Q: The target is an NlpC/P60 domain-containing protein from Emticicia, with this sequence: MISVSSCKILRSKAPENTPIRENIYTKKIISTARNYTGVPYKSGGNDEKGLDCSGLLCLTFKEIGVKLPRISWQQAEYFPAINLPNIQKGDLVFFVTVGKNISHSGIVTEVKNENDIRFIHASSSKGVIEDNMMTNYWKSRFAKVCRPQYTDLAKQ

The starting minibinder is: QESEQEYVQRIVDLAKKLIKLLRNPKDVARLMKVLYKADENGEDVEKVIEKFMKELEEEGSDEEPEESDEFDGMLDEAIQLVEMIAYKQAQ

A model of the two together, with the target as the first chain:
Amino acid sequence: MISVSSCKILRSKAPENTPIRENIYTKKIISTARNYTGVPYKSGGNDEKGLDCSGLLCLTFKEIGVKLPRISWQQAEYFPAINLPNIQKGDLVFFVTVGKNISHSGIVTEVKNENDIRFIHASSSKGVIEDNMMTNYWKSRFAKVCRPQYTDLAKQ
Amino acid sequence: QESEQEYVQRIVDLAKKLIKLLRNPKDVARLMKVLYKADENGEDVEKVIEKFMKELEEEGSDEEPEESDEFDGMLDEAIQLVEMIAYKQAQ
């Protein structure tokens, strides 16, 4: 008489938001940007002695051999746009803070939940810091999310 | 002789000093209004900032500065507006 206790394969009840596998370039740009934490704001700054918002992106992406445009609104056109609900770490975020055009930028470092999405940027008053882009201030100025594409780096 | 970039950074540094005197969103809003008017009228942004700083010091508030992410964003915006105006005036 065969008595087999079936081991029921328990499908994970984890939500479909299982973390997307992080690629090595995403890890590299986030760690590089975080190395600049505390660097003071400098208008036109593009090195570890002083950075502006778009300079931080330029300096960070230079580490992986990607030369971004120098101005934040140009950076916003460099990679494909994505819908905000699909935001993930490593995405670039852009805001209109002054004037009519995109005037501020950063790199998403963590997506905790729909109300707490961290990005690293060069704050003009505080230097390079991580903030929550879902506060009323940043949320109301949000313009665009773009996703870096790394597929062509091996062909260079 | 002062280059365009040296001028802009000096004005940004002045704005950084100014924001340390701001205590609340109402004062930041007043500053922003003055700065937009100065931009529209071509007023020397350095003199506008110095005048505003003097007015704040004469008012002499004991109010504790607000500490919030929202207020910090407003301070950043004020500096960014000063920077934008300074680039325009350096040309």

A: All structures and changes in binding discussed here are computed predictions, not measurements.

Q: In the first round, what do the binder mutations Ile11→Leu/Asp69→Ser/Tyr87→Arg do to binding?

A: They are predicted to strengthen it, and this becomes the working design. On binder helix 4, Arg87 keeps the hydrogen bond Tyr87 makes to target Ser43, while Ser69 only grazes target Thr135, which Asp69 rests against. Position 11, in helix 1, has no lasting target contact either way. These contacts don't explain the gain, and no single mutation can take the credit.

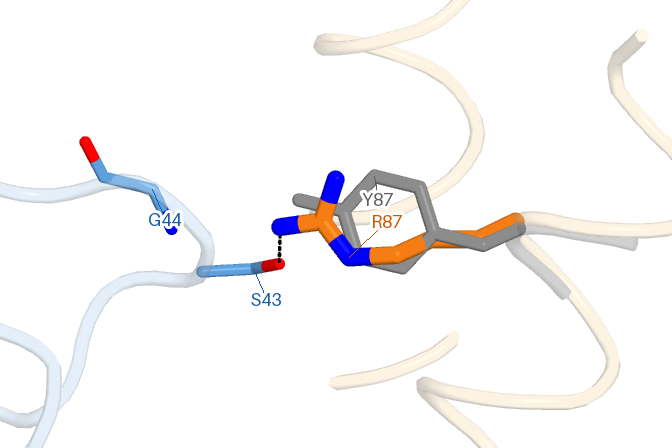
Tyr87→Arg beside target Ser43 and Gly44, with the old side chain gray, the new one orange and target residues blue. Each close-up shows one of several predicted models, with close polar atoms joined by dashes; only those that persist from model to model count as bonds in the text.

Q: Is the Leu11→Gln/Tyr36→Glu variant predicted to strengthen or weaken binding?

A: To weaken it, so it is set aside. Tyr36, in binder helix 2, brushes target Val98 and Gly99, and glutamate loses that touch. Position 11 stays off the interface, though a polar glutamine there might unsettle the binder's own fold.

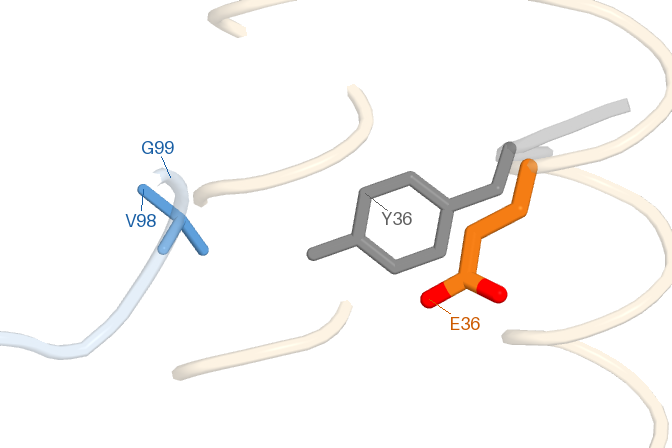
Tyr36→Glu with target Val98 and Gly99.

Q: Does Val12→Leu/Ser69→Tyr/Ile79→Thr reduce the binder's affinity?

A: Yes, the predicted loss is large, and the working design stands. Beforehand, binder Val12 lightly touches target Tyr41 and Ser43, Ser69 grazes Thr135, and Ile79 lies against target Ser124 and Ser125. The variant cannot be placed reliably on the target, so its contacts are unknown and the cause stays open.

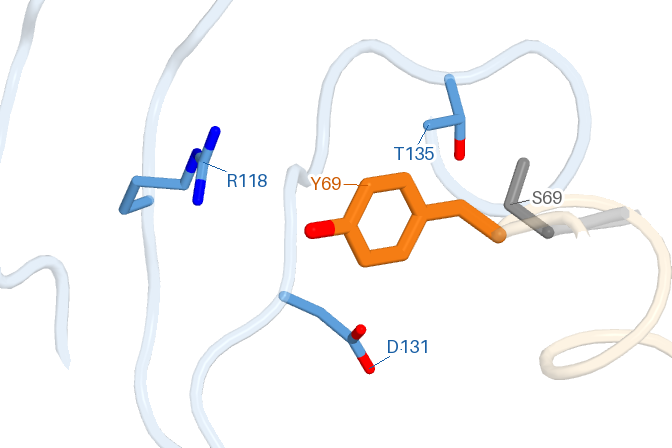
Ser69→Tyr with target Arg118, Asp131 and Thr135.

Q: In the computational model, does Gln80→Leu tighten or loosen the complex?

A: Neither; the modelled complex holds about as well, and Gln80 stays. This helix 4 glutamine hydrogen-bonds to target Thr97 and leans on Val98. Leucine gives up the bond but nestles among target Tyr41, Val98 and Ser124, so added packing plausibly offsets the polar loss.

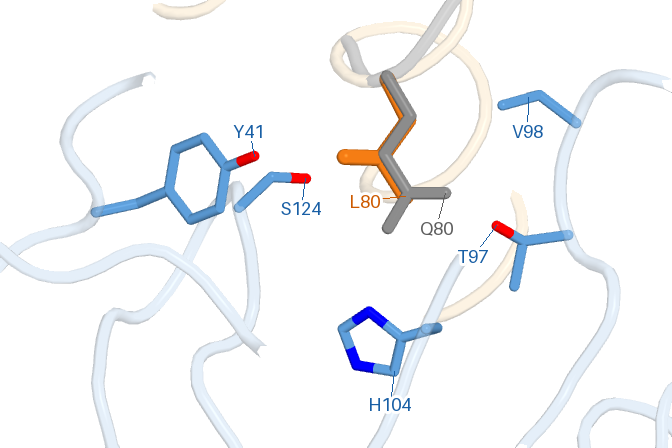
Gln80→Leu among target Tyr41, Thr97, Val98, His104 and Ser124.

Q: Were the binder to carry Tyr36→Lys/Asp62→Glu, how would it fare against the working design?

A: Likely worse, so neither mutation is kept. Lys36 loses the tyrosine's light touch on target Val98 and Gly99, while binder loop position 62 makes no consistent target contact before or after. Replacements of either charge have now accompanied a setback, hinting that the ring at 36 is useful, though neither comes alone.

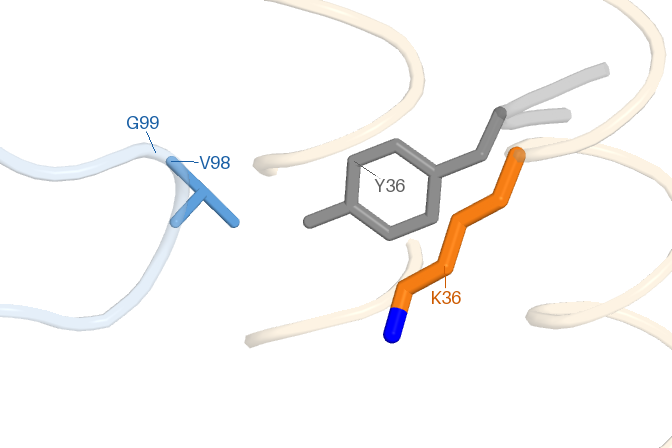
Tyr36→Lys with target Val98 and Gly99.

Q: What does Gln9→Tyr/Ile19→Val/Glu77→Ala do to binding?

A: It weakens predicted binding sharply and is dropped. Binder Glu77, in helix 4, touches target Thr97, hydrogen-bonds to Tyr137 and forms a salt bridge with Arg141; alanine merely sits against Tyr137. In helix 1, Tyr9 still meets target Lys42 but loses the glutamine's bond to the Ser43 backbone, and position 19 skims target Ser125 either way. Binder Glu70 also loses its bond to the Tyr137 backbone. The lost polar links probably outweigh the new contacts that binder Lys16 and Asp76 make.

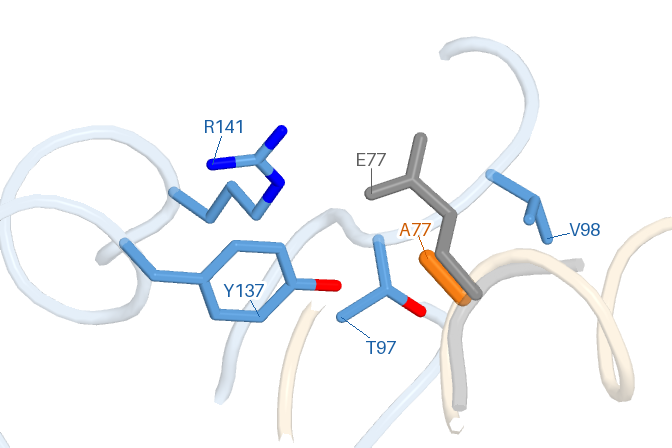
Glu77→Ala with target Thr97, Val98, Tyr137 and Arg141.

Q: Is Glu4→Pro/Ser69→Glu predicted to strengthen or weaken binding?

A: To weaken it, leaving the working design unchanged. Binder Glu69 makes fuller contact with target Thr135 than serine does, but brings its negative charge near target Asp131. Position 4 stays off the target, although proline can disturb a helix. Either repulsion or a disturbed helix 1 could be responsible.

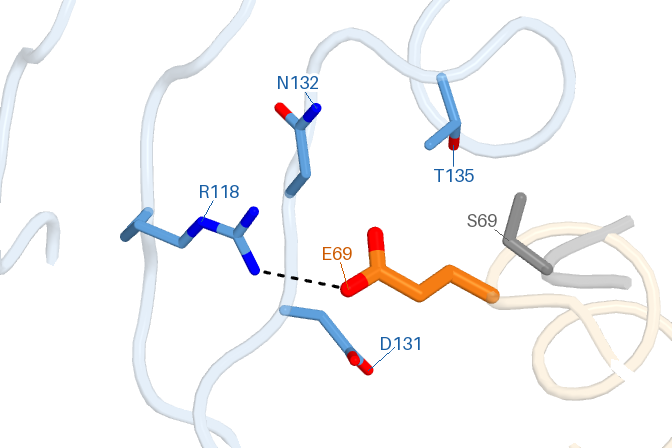
Ser69→Glu with target Arg118, Asp131, Asn132 and Thr135.

Q: Does Val12→Lys/Glu77→Pro reduce affinity?

A: Yes, the prediction is far poorer, with no dependable binding arrangement, and both are discarded. Proline cannot supply Glu77's links to target Tyr137 and Arg141, and it may kink binder helix 4. Lysine puts a long, charged chain where Val12 skirts target Tyr41 and Ser43. This round cannot separate the two effects.

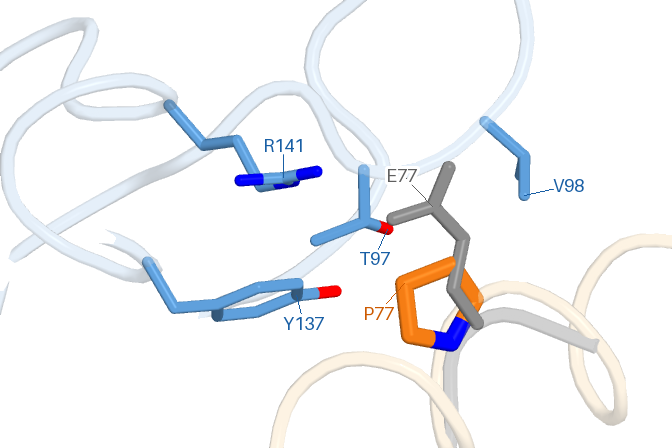
Glu77→Pro, laid onto the earlier design's pose, with target Thr97, Val98, Tyr137 and Arg141.

Q: In the model, does Met74→Leu tighten or loosen the complex?

A: It tightens the modelled complex, and Leu74 joins the working design. Met74, in binder helix 4, hardly reaches target Tyr137, whereas leucine settles against it. The branched, less flexible hydrophobic side chain seems a better partner for that aromatic residue, and here the gain belongs to one mutation.

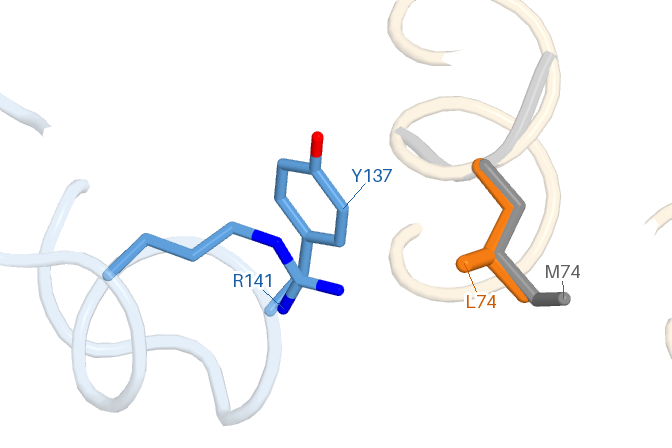
Met74→Leu with target Tyr137 and Arg141.

Q: Were the binder to carry Ile79→Leu, how would it fare?

A: Likely far worse than the working design, so Ile79 stays. Both side chains lie against target Ser124 and Ser125, but their surroundings shift. Binder Lys16 loses its hydrogen bond to the target Tyr41 backbone. Binder Asp76 stops bonding to Ser124 through its own backbone, instead touching that residue and bonding to the Ser124 backbone. Isoleucine's exact shape may set how the binder seats on this loop.

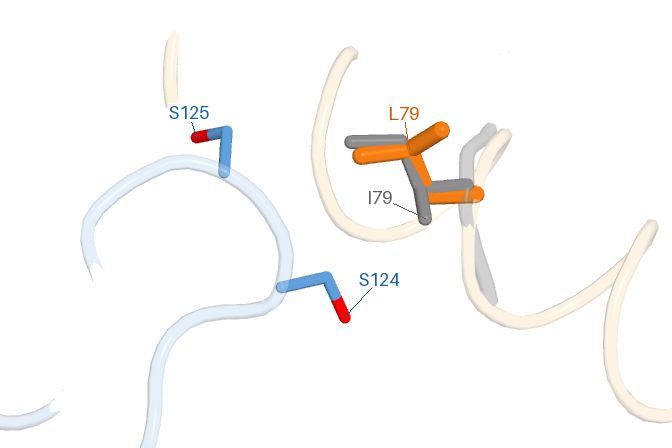
Ile79→Leu with target Ser124 and Ser125.

Q: What does Asp27→Glu do to binding?

A: Nothing notable; predicted binding holds steady, and Asp27 remains. This helix 2 position keeps its charge and stays clear of the target. Binder Glu70 picks up a contact with target Asn136, without apparent benefit.

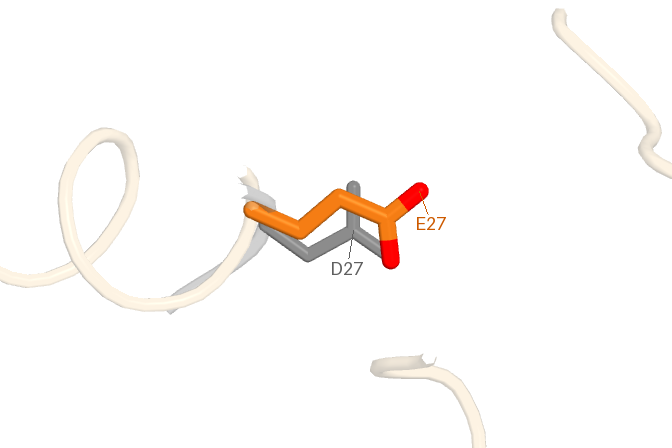
Asp27→Glu, with no target residue close enough to be drawn.

Q: Is Gly73→Tyr/Glu77→Asp/Ile79→Ala predicted to strengthen or weaken binding?

A: To weaken it greatly, so none is carried forward. Binder Tyr73 keeps glycine's backbone hydrogen bond to target Tyr137 and adds packing with Asp131, Tyr137 and Trp138. Binder Asp77 retains the bond to Tyr137 and the salt bridge to Arg141 but leaves Thr97. Ala79 scarcely reaches target Ser124, and binder Asp76 loses its own backbone bond to that residue, as it does with Leu79. That echo makes position 79 a suspect, though the other mutations may contribute.

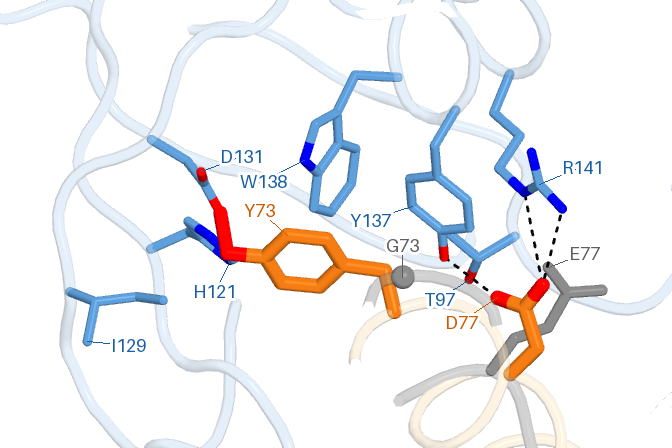
Glu77→Asp and Gly73→Tyr with target Thr97, His121, Ile129, Asp131, Tyr137, Trp138 and Arg141.

Q: Does Lys16→Gln/Glu70→Met reduce affinity?

A: No, it raises predicted affinity, and both enter the working design. Binder position 16, in helix 1, switches its hydrogen bond from the backbone of target Tyr41 to that of Ser124. Met70, in helix 4, gives up glutamate's bond to the target Tyr137 backbone but lies along both Asn136 and Tyr137. Binder Ser69 moves against target Thr135, while Asp72 loses packing with target Lys126. More nonpolar cover around Tyr137 may help, but the pair shares the credit.

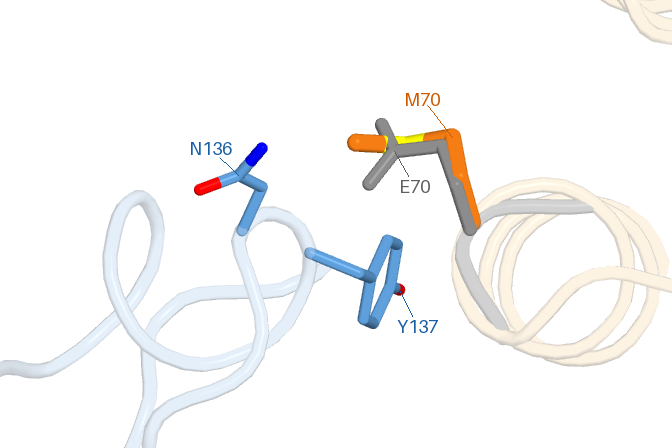
Glu70→Met with target Asn136 and Tyr137.

Q: In the model, does Val12→Lys by itself tighten or loosen the complex?

A: It loosens the modelled complex drastically, leaving no trustworthy placement, and is not kept. Binder Val12 now rests against target Tyr41, and that spot apparently has little tolerance for a long, charged side chain. Lysine could thus account for the earlier Val12→Lys/Glu77→Pro result, although that does not clear the proline.

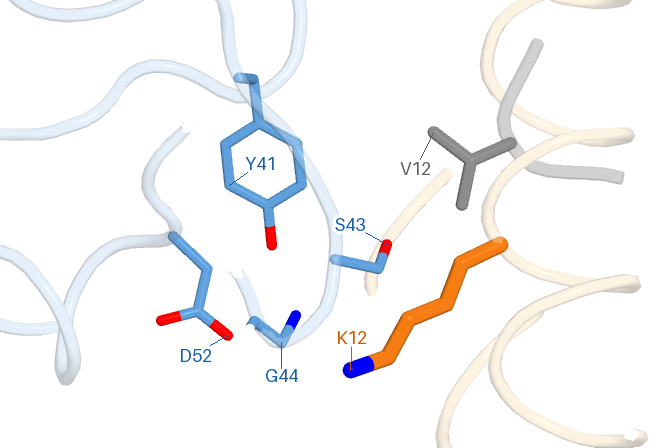
Val12→Lys with target Tyr41, Ser43, Gly44 and Asp52.

Q: Were the binder to carry Glu83→Ile, how would it fare?

A: Likely worse than the working design, so Glu83 stays. This helix 4 glutamate touches and hydrogen-bonds to target Tyr41 and Ser43, despite the like charge of target Asp52 nearby. Isoleucine removes that repulsion but keeps only packing with Tyr41. Binder Val12 also loses its hold on Tyr41, while Ile19 gains one on target Ser125. The hydrogen bonds seem worth their electrostatic price.

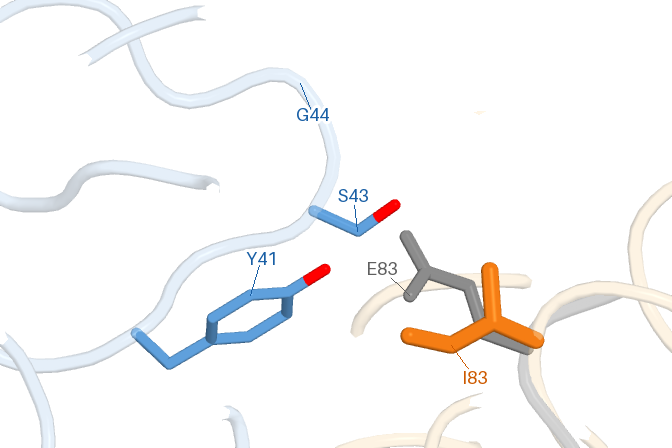
Glu83→Ile with target Tyr41, Ser43 and Gly44.

Q: Which design comes out best overall?

A: The one carrying Ile11→Leu/Lys16→Gln/Asp69→Ser/Glu70→Met/Met74→Leu/Tyr87→Arg. It is predicted to bind far better than the start, with a confidently modelled interface. Its sequence is: QESEQEYVQRLVDLAQKLIKLLRNPKDVARLMKVLYKADENGEDVEKVIEKFMKELEEEGSDEEPEESSMFDGLLDEAIQLVEMIARKQAQ

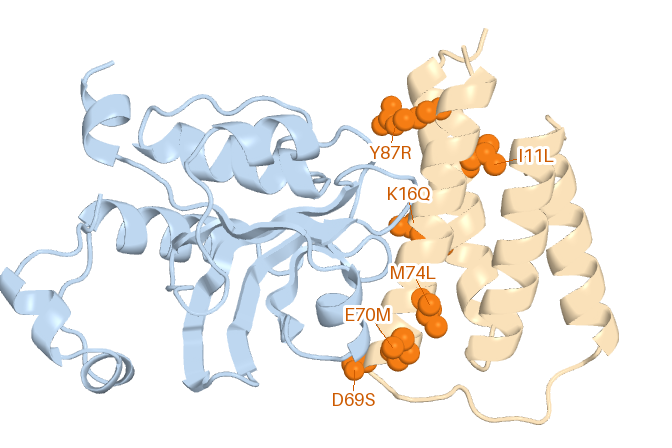
The final complex, with the target pale blue, the binder pale orange and side chains that differ from the start as orange spheres.

Q: What does this target want from a binder?

A: The predictions favor an interface carried by binder helix 4, with polar anchors and closely fitted hydrophobic residues. Asp76 hydrogen-bonds to target Ser123, Ser124 and Ser125, and Asp72 pairs with target Lys126, though neither is varied here. Glu77 links target Tyr137 and Arg141, and Glu83 bonds to target Tyr41 and Ser43, with Arg87 also reaching Ser43. Around target Tyr137, the model prefers leucine at binder position 74 and, as part of a pair, methionine at 70. Position 79 favors isoleucine, while 80 accepts glutamine or leucine.

Helix 1 supports this with Gln5 and Gln9 bonding to the target Ser43 backbone, Gln16 to the Ser124 backbone, and a compact Val12 against target Tyr41.

The clearest things to avoid, by these predictions, are lysine at binder position 12, leucine at 79 and trading Glu83's hydrogen bonds for isoleucine's bulk. Replacing Glu77 or Tyr36, putting glutamate at 69 near target Asp131, and adding proline to helices also look unfavorable, though that evidence comes only from combined mutations.